Case study of a minibinder for a nucleotidyltransferase family protein

The target was a nucleotidyltransferase family protein from Reyranella sp. CPCC 100927.

Target sequence: MVCDVLALLAGQGVQCDLFGGWAEELLGLRDPGPHADIDLVYRGDDFAAIDDTICRLSLHEIPEKRFSHKRAIVHRGILCEFLLVRDWNHAPVTVFWGDVTFRWCVPLLQDGTITLNDQPVSLVSDVNLAHYRAQWRSTQPHRWRDPASLLGE

Starting binder sequence: GELSAAERAASADLLRYLRYFARRILSPEDRERLKRKLRELLASGLSDEAFTRAVEDVFREYFEKYGEDPFPLEHTARRLARRLRRIIRRFLAD

Predicted complex (target, then binder):
């Protein structure tokens, strides 16, 4: 499923990098397990390319999740979410809920790619995976997890 | 006065989150109970501060029941208390 979504997007000229629980598992930061969704980071000034792809391919968007920082679709029964990362090449940032700034560590991506179903997959770095989890108190306070707990798995 | 770009984005994101919660998460029965409670609050004549706390209290019951994140409401409601009635009215009109 991850490779299907990435290939779909690449066919439309949209490059995304794997994030969240899938990236954590693939980097060995958590044990293998079921994933409820696919989380992606999308670099850009806005969501225009994602929105155009949704329209062109008639993808099943969840319109109630059209936030300033996020888009969400259901593809083949799986929730896929896109997190906007602006200013990628200088000071990469996501602004949650219109005014809560989250600054990514540089380099944002893990060195190299991981092969999944014969496709190279680019991942958010292990440092940023832990950093994001630690900052949930400012973005999603009820879902905060201690980064040491994640890395000590 | 005019809201800043950030304040407009926060207001819009809050409204979308509340619509998501009501449409995709809440049962039809709980959706109607929630809407009824909010209509009562709009009619109550509370101060902006008291209205904000009351709205947060109403939603907290349902956020806890359904395991949803209250942060978008709590964050925006506290920053934009004078706009919260307008946001709630727009939510109810939908």
């Amino acid at each position: 499923m991850v490779c299907d979504v990435l290939a779909l997007l690449a066919g439309q000229g949209v490059q995304c990098d794997l994030f969240g629980g899938w990236a954590e598992e693939l980097l060995g930061l958590r044990d293998p397990g079921p994933h409820a969704d696919i989380d992606l980071v999308y670099r850009g000034d806005d969501f225009a390319a994602i929105d155009d792809t949704i329209c062109r391919l008639s993808l099943h968007e969840i319109p109630e999740k059209r936030f300033s920082h996020k888009r969400a679709i259901v593809h083949r029964g799986i929730l896929c979410e896109f997190l906007l990362v602006r200013d990628w090449n200088h000071a990469p940032v996501t602004v949650f809920w219109g005014d809560v700034t989250f600054r990514w560590c540089v380099p944002l991506l893990q060195d190299g790619t991981i092969t999944l179903n014969d496709q190279p997959v680019s991942l958010v770095s292990d440092v940023n995976l832990a950093h994001y989890r630690a900052q949930w108190r400012s973005t999603q306070p009820h879902r905060w997890r201690d980064p040491a707990s994640l890395l000590g798995e | 006065g005019e809201l800043s770009a950030a304040e407009r984005a926060a207001s819009a994101d809050l409204l979308r989150y509340l619509r998501y919660f009501a449409r995709r998460i809440l049962s039809p029965e709980d959706r109607e109970r929630l809407k009824r409670k909010l209509r009562e609050l709009l009619a109550s004549g509370l101060s902006d501060e008291a209205f904000t706390r009351a709205v947060e209290d109403v939603f907290r019951e349902y956020f806890e029941k359904y395991g949803e994140d209250p942060f978008p409401l709590e964050h925006t409601a506290r920053r934009l208390a004078r706009r919260l009635r307008r946001i709630i009215r727009r939510f109810l009109a939908d």

None of these binders was made or assayed, and all structures and effects on binding are predictions.

1. Three replacements were made in the binder's first helix: Ala9 to Val, Tyr17 to His and Tyr20 to Met. Ala9 had grazed target Gly98, Tyr17 had packed against target Phe67 and Trp97, and Tyr20 against target Glu64 and Lys65. The modelled interaction became much weaker than in the starting design, which remained the incumbent. No reliable binding arrangement emerged, possibly because two broad rings were lost together.

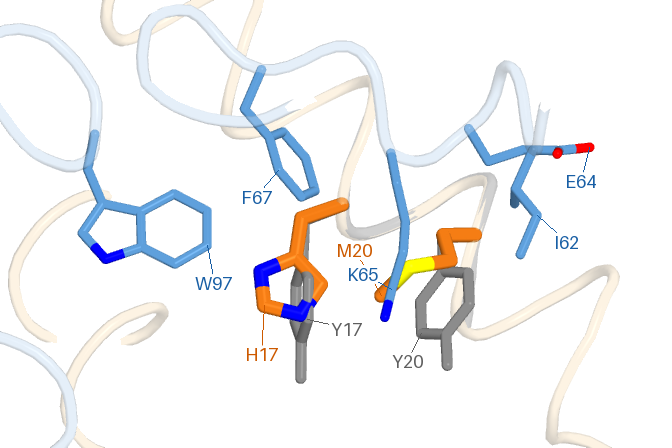
Tyr20 to Met and Tyr17 to His near target Glu64, Lys65, Phe67 and Trp97, with old side chains gray, new ones orange and target residues blue. Only one of the repeated predictions is pictured each time, with dashes for its possible hydrogen bonds; the text counts only contacts that most of the models share.

2. This design changed Tyr17 to Asn, Tyr20 to Ile and Arg24 to Lys, altering the same tyrosines and a salt bridge to target Glu64. The predicted effect was strongly negative, and the binder could not be placed with confidence. Lysine preserved the charge, so lost aromatic packing was the likelier cause.

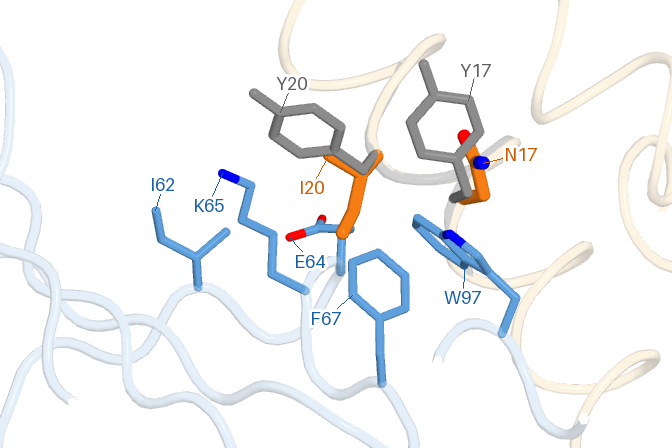
Tyr17 to Asn and Tyr20 to Ile near target Glu64, Lys65, Phe67 and Trp97.

3. Next came Ala10 to Gly, Arg16 to Trp and Tyr17 to Phe. Ala10 had brushed target Trp97 and Gly98, while Arg16 had hydrogen-bonded to the target's Arg66 backbone and, like Tyr17, touched Phe67. The modelled interaction weakened greatly, leaving no dependable pose. Although position 17 stayed aromatic, glycine may have loosened the helix, or tryptophan crowded the target loop.

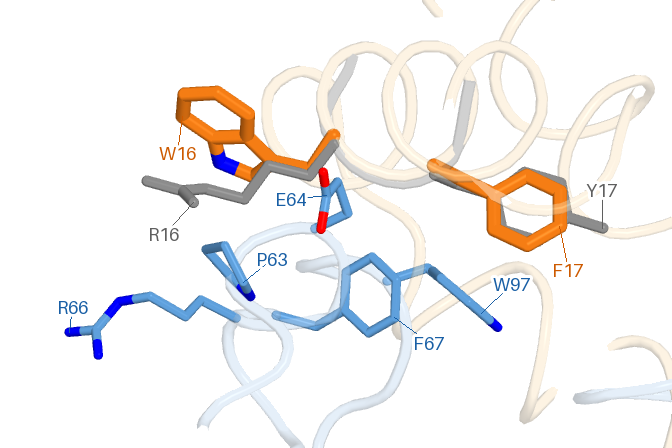
Arg16 to Trp and Tyr17 to Phe near target Arg66, Phe67 and Trp97.

4. The replacements were Ala10 to Met, Ala12 to Glu and, in the fourth helix, Thr76 to Leu. Only Ala10 had reached the target, and only lightly. The predicted effect was positive, and this design became the incumbent. Met10 packed against target Gly98 and Asp99, Leu76 met Trp97, and Glu12 made no lasting contact. Binder Asp69 and Phe71 also engaged target Gln140. The longer nonpolar side chains probably filled space around the Trp97 loop.

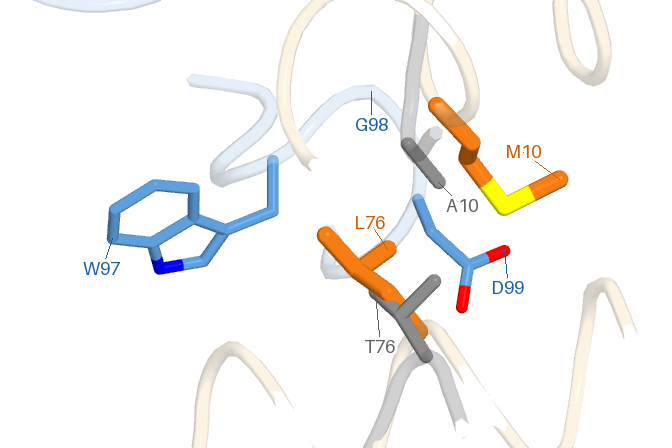
Ala10 to Met and Thr76 to Leu beside target Trp97, Gly98 and Asp99.

5. Ala6 to Leu, Met10 to Asp and Arg24 to Ser were combined. Ala6 had skimmed target Gly98, Met10 had covered Gly98 and Asp99, and Arg24 had paired with Glu64. A large negative effect was predicted, with no credible pose. Aspartate at position 10 may have both removed packing and repelled target Asp99.

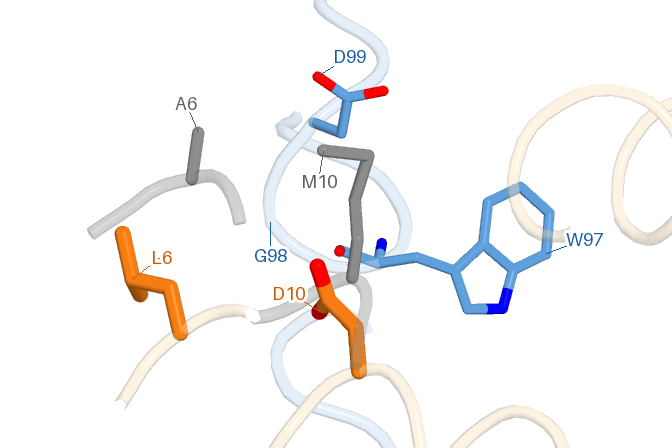
Met10 to Asp and Ala6 to Leu near target Trp97, Gly98 and Asp99.

6. Met10 to Asp was joined by Asp13 to Ala and Leu76 to Trp. Asp13 had packed against target Phe67, Ser68 and Trp97, hydrogen-bonding to the Ser68 side chain and the Ser68 and Gly98 backbones. Leu76 had rested on Trp97. The modelled interaction was much weaker and its geometry uncertain. Alanine could not supply those hydrogen bonds, a plausible cause alongside the loss of Met10.

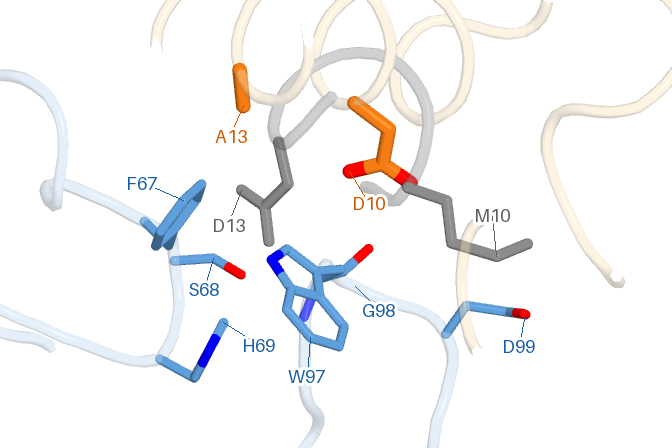
Asp13 to Ala and Met10 to Asp near target Ser68, Trp97, Gly98 and Asp99.

7. Asp13 to Ser, Arg16 to Val and Tyr20 to Leu altered three residues that had lain along the target loop from Glu64 to Ser68. The predicted effect was negative. The binder adopted a different pose, with Ser13 hydrogen-bonded to target His131 and Gln135, Val16 grazing Gln135 and Ser138, and Leu20 against Arg137. The smaller side chains apparently no longer held the original site.

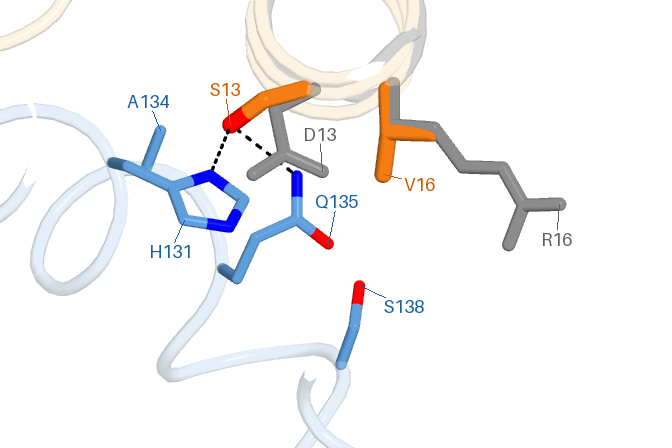
Asp13 to Ser and Arg16 to Val with target His131, Gln135 and Ser138.

8. This design carried Arg16 to Asn, Arg23 to Lys and Phe63 to Gly. Arg16 had bonded to the target's Arg66 backbone while lying near that residue's positive charge. Arg23 had paired with target Glu64, and Phe63, in the third helix, had no steady target contact. The modelled interaction grew much stronger, and all three were carried forward. Asn16 kept the backbone bond and Phe67 packing, and Lys23 kept the salt bridge. Binder Arg19 gained contact with Glu64, while Asp69 left target Gln140. Relief of charge repulsion probably helped, though no design isolated it.

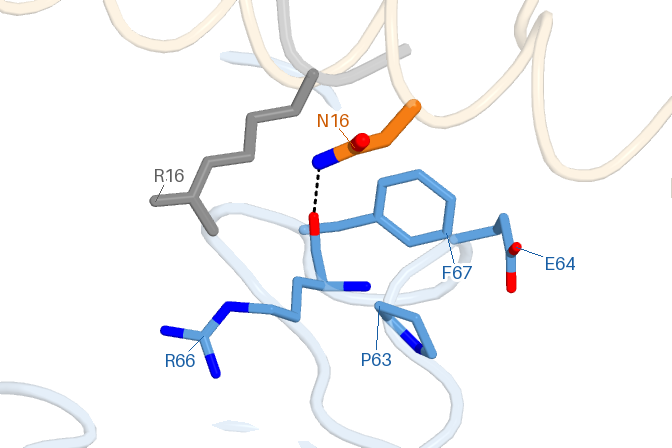
Arg16 to Asn beside target Arg66 and Phe67.

9. Lys23 to Glu accompanied two loop replacements, Glu68 to Trp and Asp69 to Leu. Lys23 had paired with target Glu64, Glu68 had no stable partner, and Asp69 had brushed target Trp136. The predicted effect was negative. Trp68 reached target His142, and Leu69 met Trp144 and Arg145, but Glu23 scarcely touched Glu64. Binder Phe71 gained target Pro141 and, with His75, lost Val100. The new packing seemingly failed to offset these losses and the charge reversal.

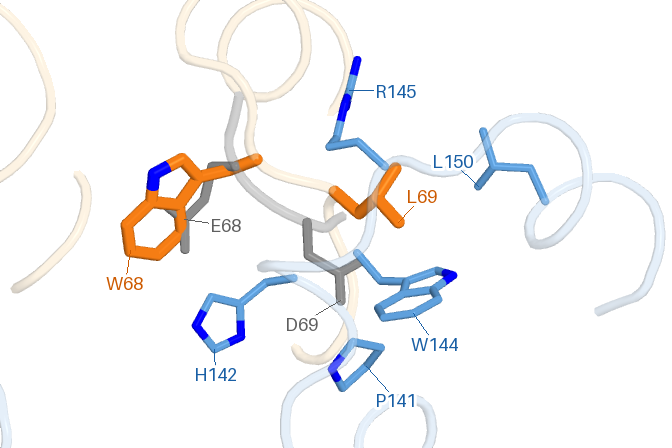
Asp69 to Leu and Glu68 to Trp near target His142, Trp144 and Arg145.

10. The replacements were Arg19 to Asn, His75 to Asn and Leu76 to Ile. Arg19 had touched target Glu64, His75 had hydrogen-bonded to Asp99 and packed against it and Val100, and Leu76 had met Trp97. The modelled interaction weakened sharply. Ile76 retained its contact, but both asparagines only grazed their partners, and binder Phe71 traded target Val100 for Pro141. Asparagine was probably too short at these sites.

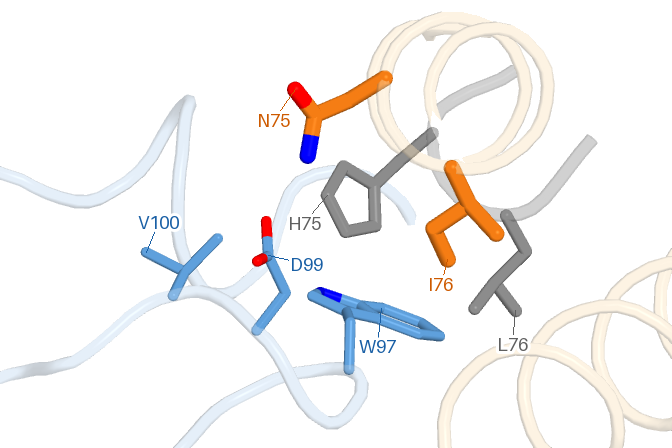
His75 to Asn and Leu76 to Ile beside target Trp97, Asp99 and Val100.

11. Met10 to Asn, Asp13 to Val and Glu68 to Met were tried together. The first two residues had engaged the target around Gly98 and Ser68, whereas Glu68 had lacked a steady partner. The predicted effect was strongly negative, and no trustworthy pose was found. Valine's inability to replace the Asp13 side-chain hydrogen bonds was a likely contributor.

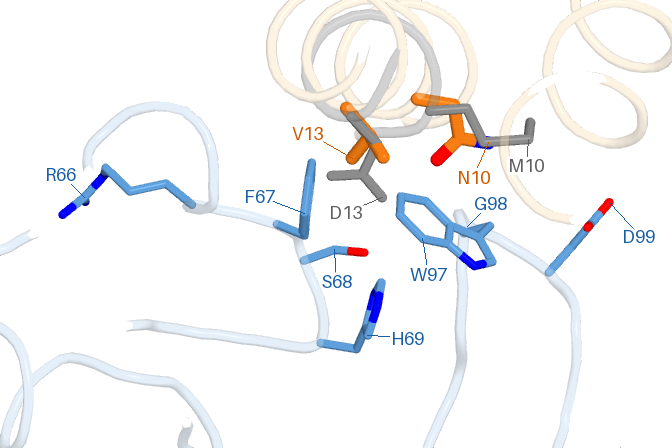
Asp13 to Val and Met10 to Asn near target Ser68, Trp97 and Gly98.

12. The first helix received Ala6 to Gln, Tyr17 to Trp and Arg24 to Phe. In the incumbent, Ala6 had no lasting contact, Tyr17 touched target Trp97, and Arg24 paired with Glu64. The modelled interaction got stronger, making this the new incumbent. Gln6 hydrogen-bonded to target Asp99 and the Gly98 backbone, Trp17 spanned Phe67 and Trp97, and Phe24 covered Ile62 and Glu64. Binder Glu74 also formed a salt bridge with target Arg137. Together, these gains seemingly outweighed the lost Arg24 charge pair.

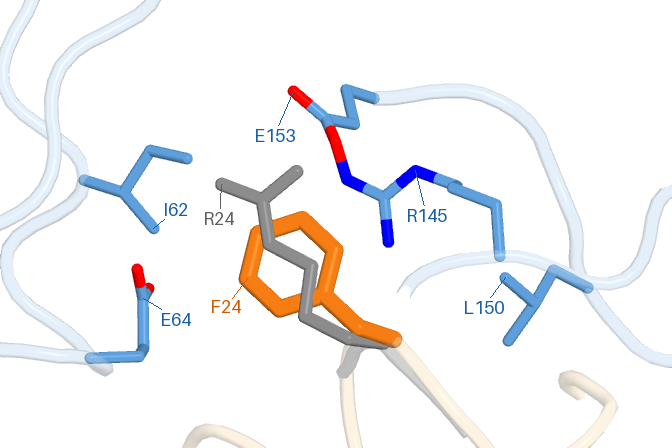
Arg24 to Phe beside target Ile62 and Glu64.

13. This design introduced Phe24 to Tyr, Ser27 to Gly and Glu68 to Leu. Phe24 had covered target Ile62 and Glu64, Ser27 had no steady contact, and Glu68 had come to rest on target His142. The predicted effect was negative. Tyr24 kept both partners, Gly27 had none, Leu68 met target Arg143, and binder Asn16 reached Glu64. However, binder Glu74 lost its salt bridge, and Lys23 and His75 lost packing on target Glu64 and Asp99, respectively. These indirect losses may explain the decline.

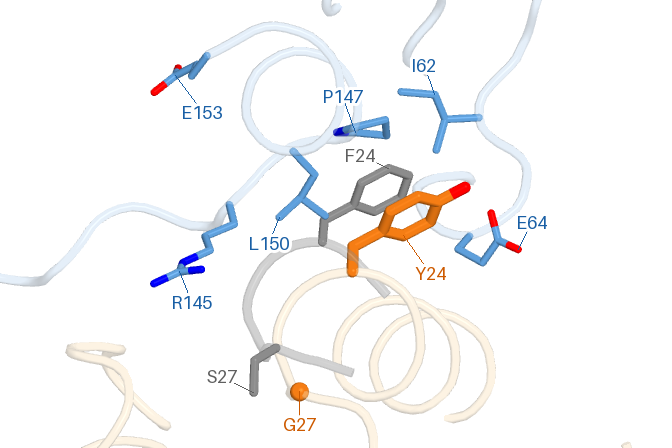
Phe24 to Tyr and Ser27 to Gly with target Ile62, Glu64 and Leu150.

14. Phe24 to Tyr was combined with His75 to Phe and Arg79 to Lys. The latter two residues had held target Asp99 by a hydrogen bond and a salt bridge, respectively. A weaker interaction was modelled. Tyr24 added a hydrogen bond to target Glu64 and Lys79 kept the salt bridge, but Phe75 offered only packing. Binder Phe71 lost target Trp97 and Val100, and Lys23 lost packing on Glu64. Removing histidine's polar contact may have unsettled the fourth helix.

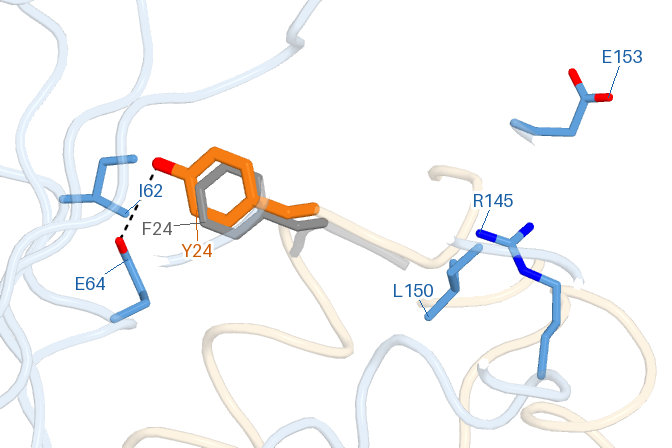
Phe24 to Tyr beside target Ile62 and Glu64.

15. The replacements were Met10 to Tyr, Arg19 to Asn and Tyr20 to Asp. Met10 had lain on target Gly98 and Asp99, Arg19 on Glu64, and Tyr20 on Glu64 and Lys65. The predicted effect was severely negative, with no convincing placement. Trading a ring for a negative charge beside Glu64, while removing a nearby positive one, was probably costly.

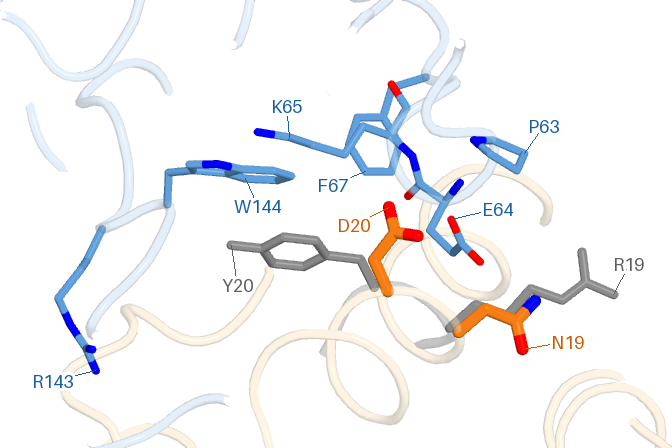
Tyr20 to Asp and Arg19 to Asn near target Glu64 and Lys65.

16. Asp13 to Tyr, Phe24 to Tyr and Arg79 to His altered the hydrogen bonds to target Ser68 and Gly98, the packing on Ile62 and the salt bridge to Asp99. The modelled interaction became far weaker, and the pose was unresolved. Tyrosine may have been too bulky at position 13, and mostly uncharged histidine a poor partner for Asp99.

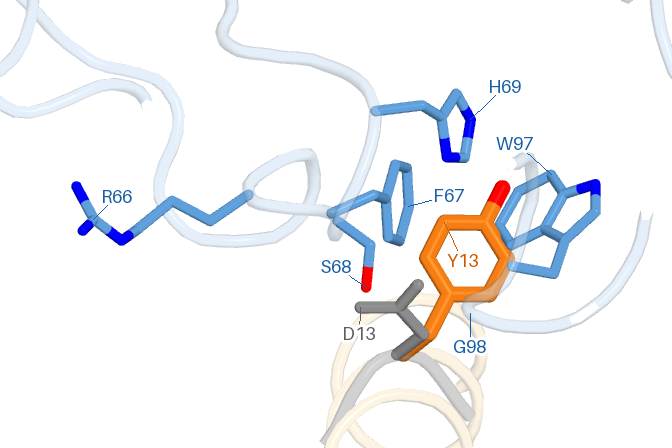
Asp13 to Tyr near target Phe67, Ser68, Trp97 and Gly98.

Design 12, which accumulated the replacements of designs 4, 8 and 12, was the best overall. Its interface was confidently predicted, and its modelled interaction was much stronger than at the start.

Final binder sequence: GELSAQERAMSEDLLNWLRYFAKFILSPEDRERLKRKLRELLASGLSDEAFTRAVEDVFREYGEKYGEDPFPLEHLARRLARRLRRIIRRFLAD

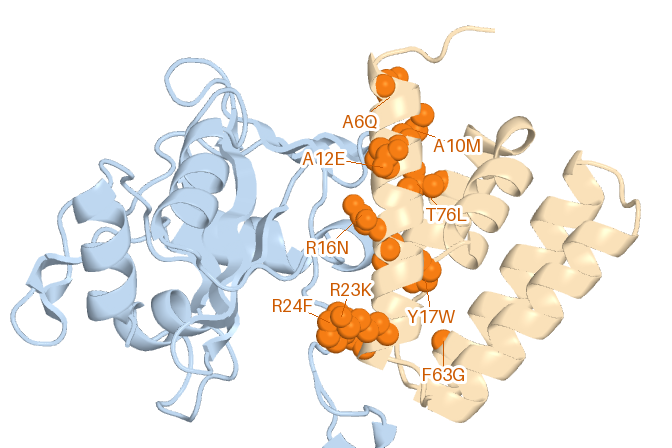
The whole final complex, with the target pale blue, the binder pale orange and side chains that differ from the start as orange spheres.

Because replacements always came in threes, preferences at single positions remained inferences. The predictions favored Asp13 hydrogen-bonded between target Ser68 and Gly98, and nonpolar cover around target Trp97 from binder Trp17, Phe71, Pro72 and Leu76. Along target Gly98 and Asp99 they favored flexible Met10, hydrogen-bonding Gln6 and His75, and positive Arg79. The target's Ile62 to Phe67 stretch was best matched by aromatic Tyr20 and Phe24, positive Arg19 and Lys23, and neutral, polar Asn16. Binder Asp69 and Glu74 supplied negative charge for target Arg137. The predictions disfavored designs that placed acids beside target Glu64 or Asp99, shrank the ring at binder position 17, or gave up Met10, Asp13, Tyr20 or His75.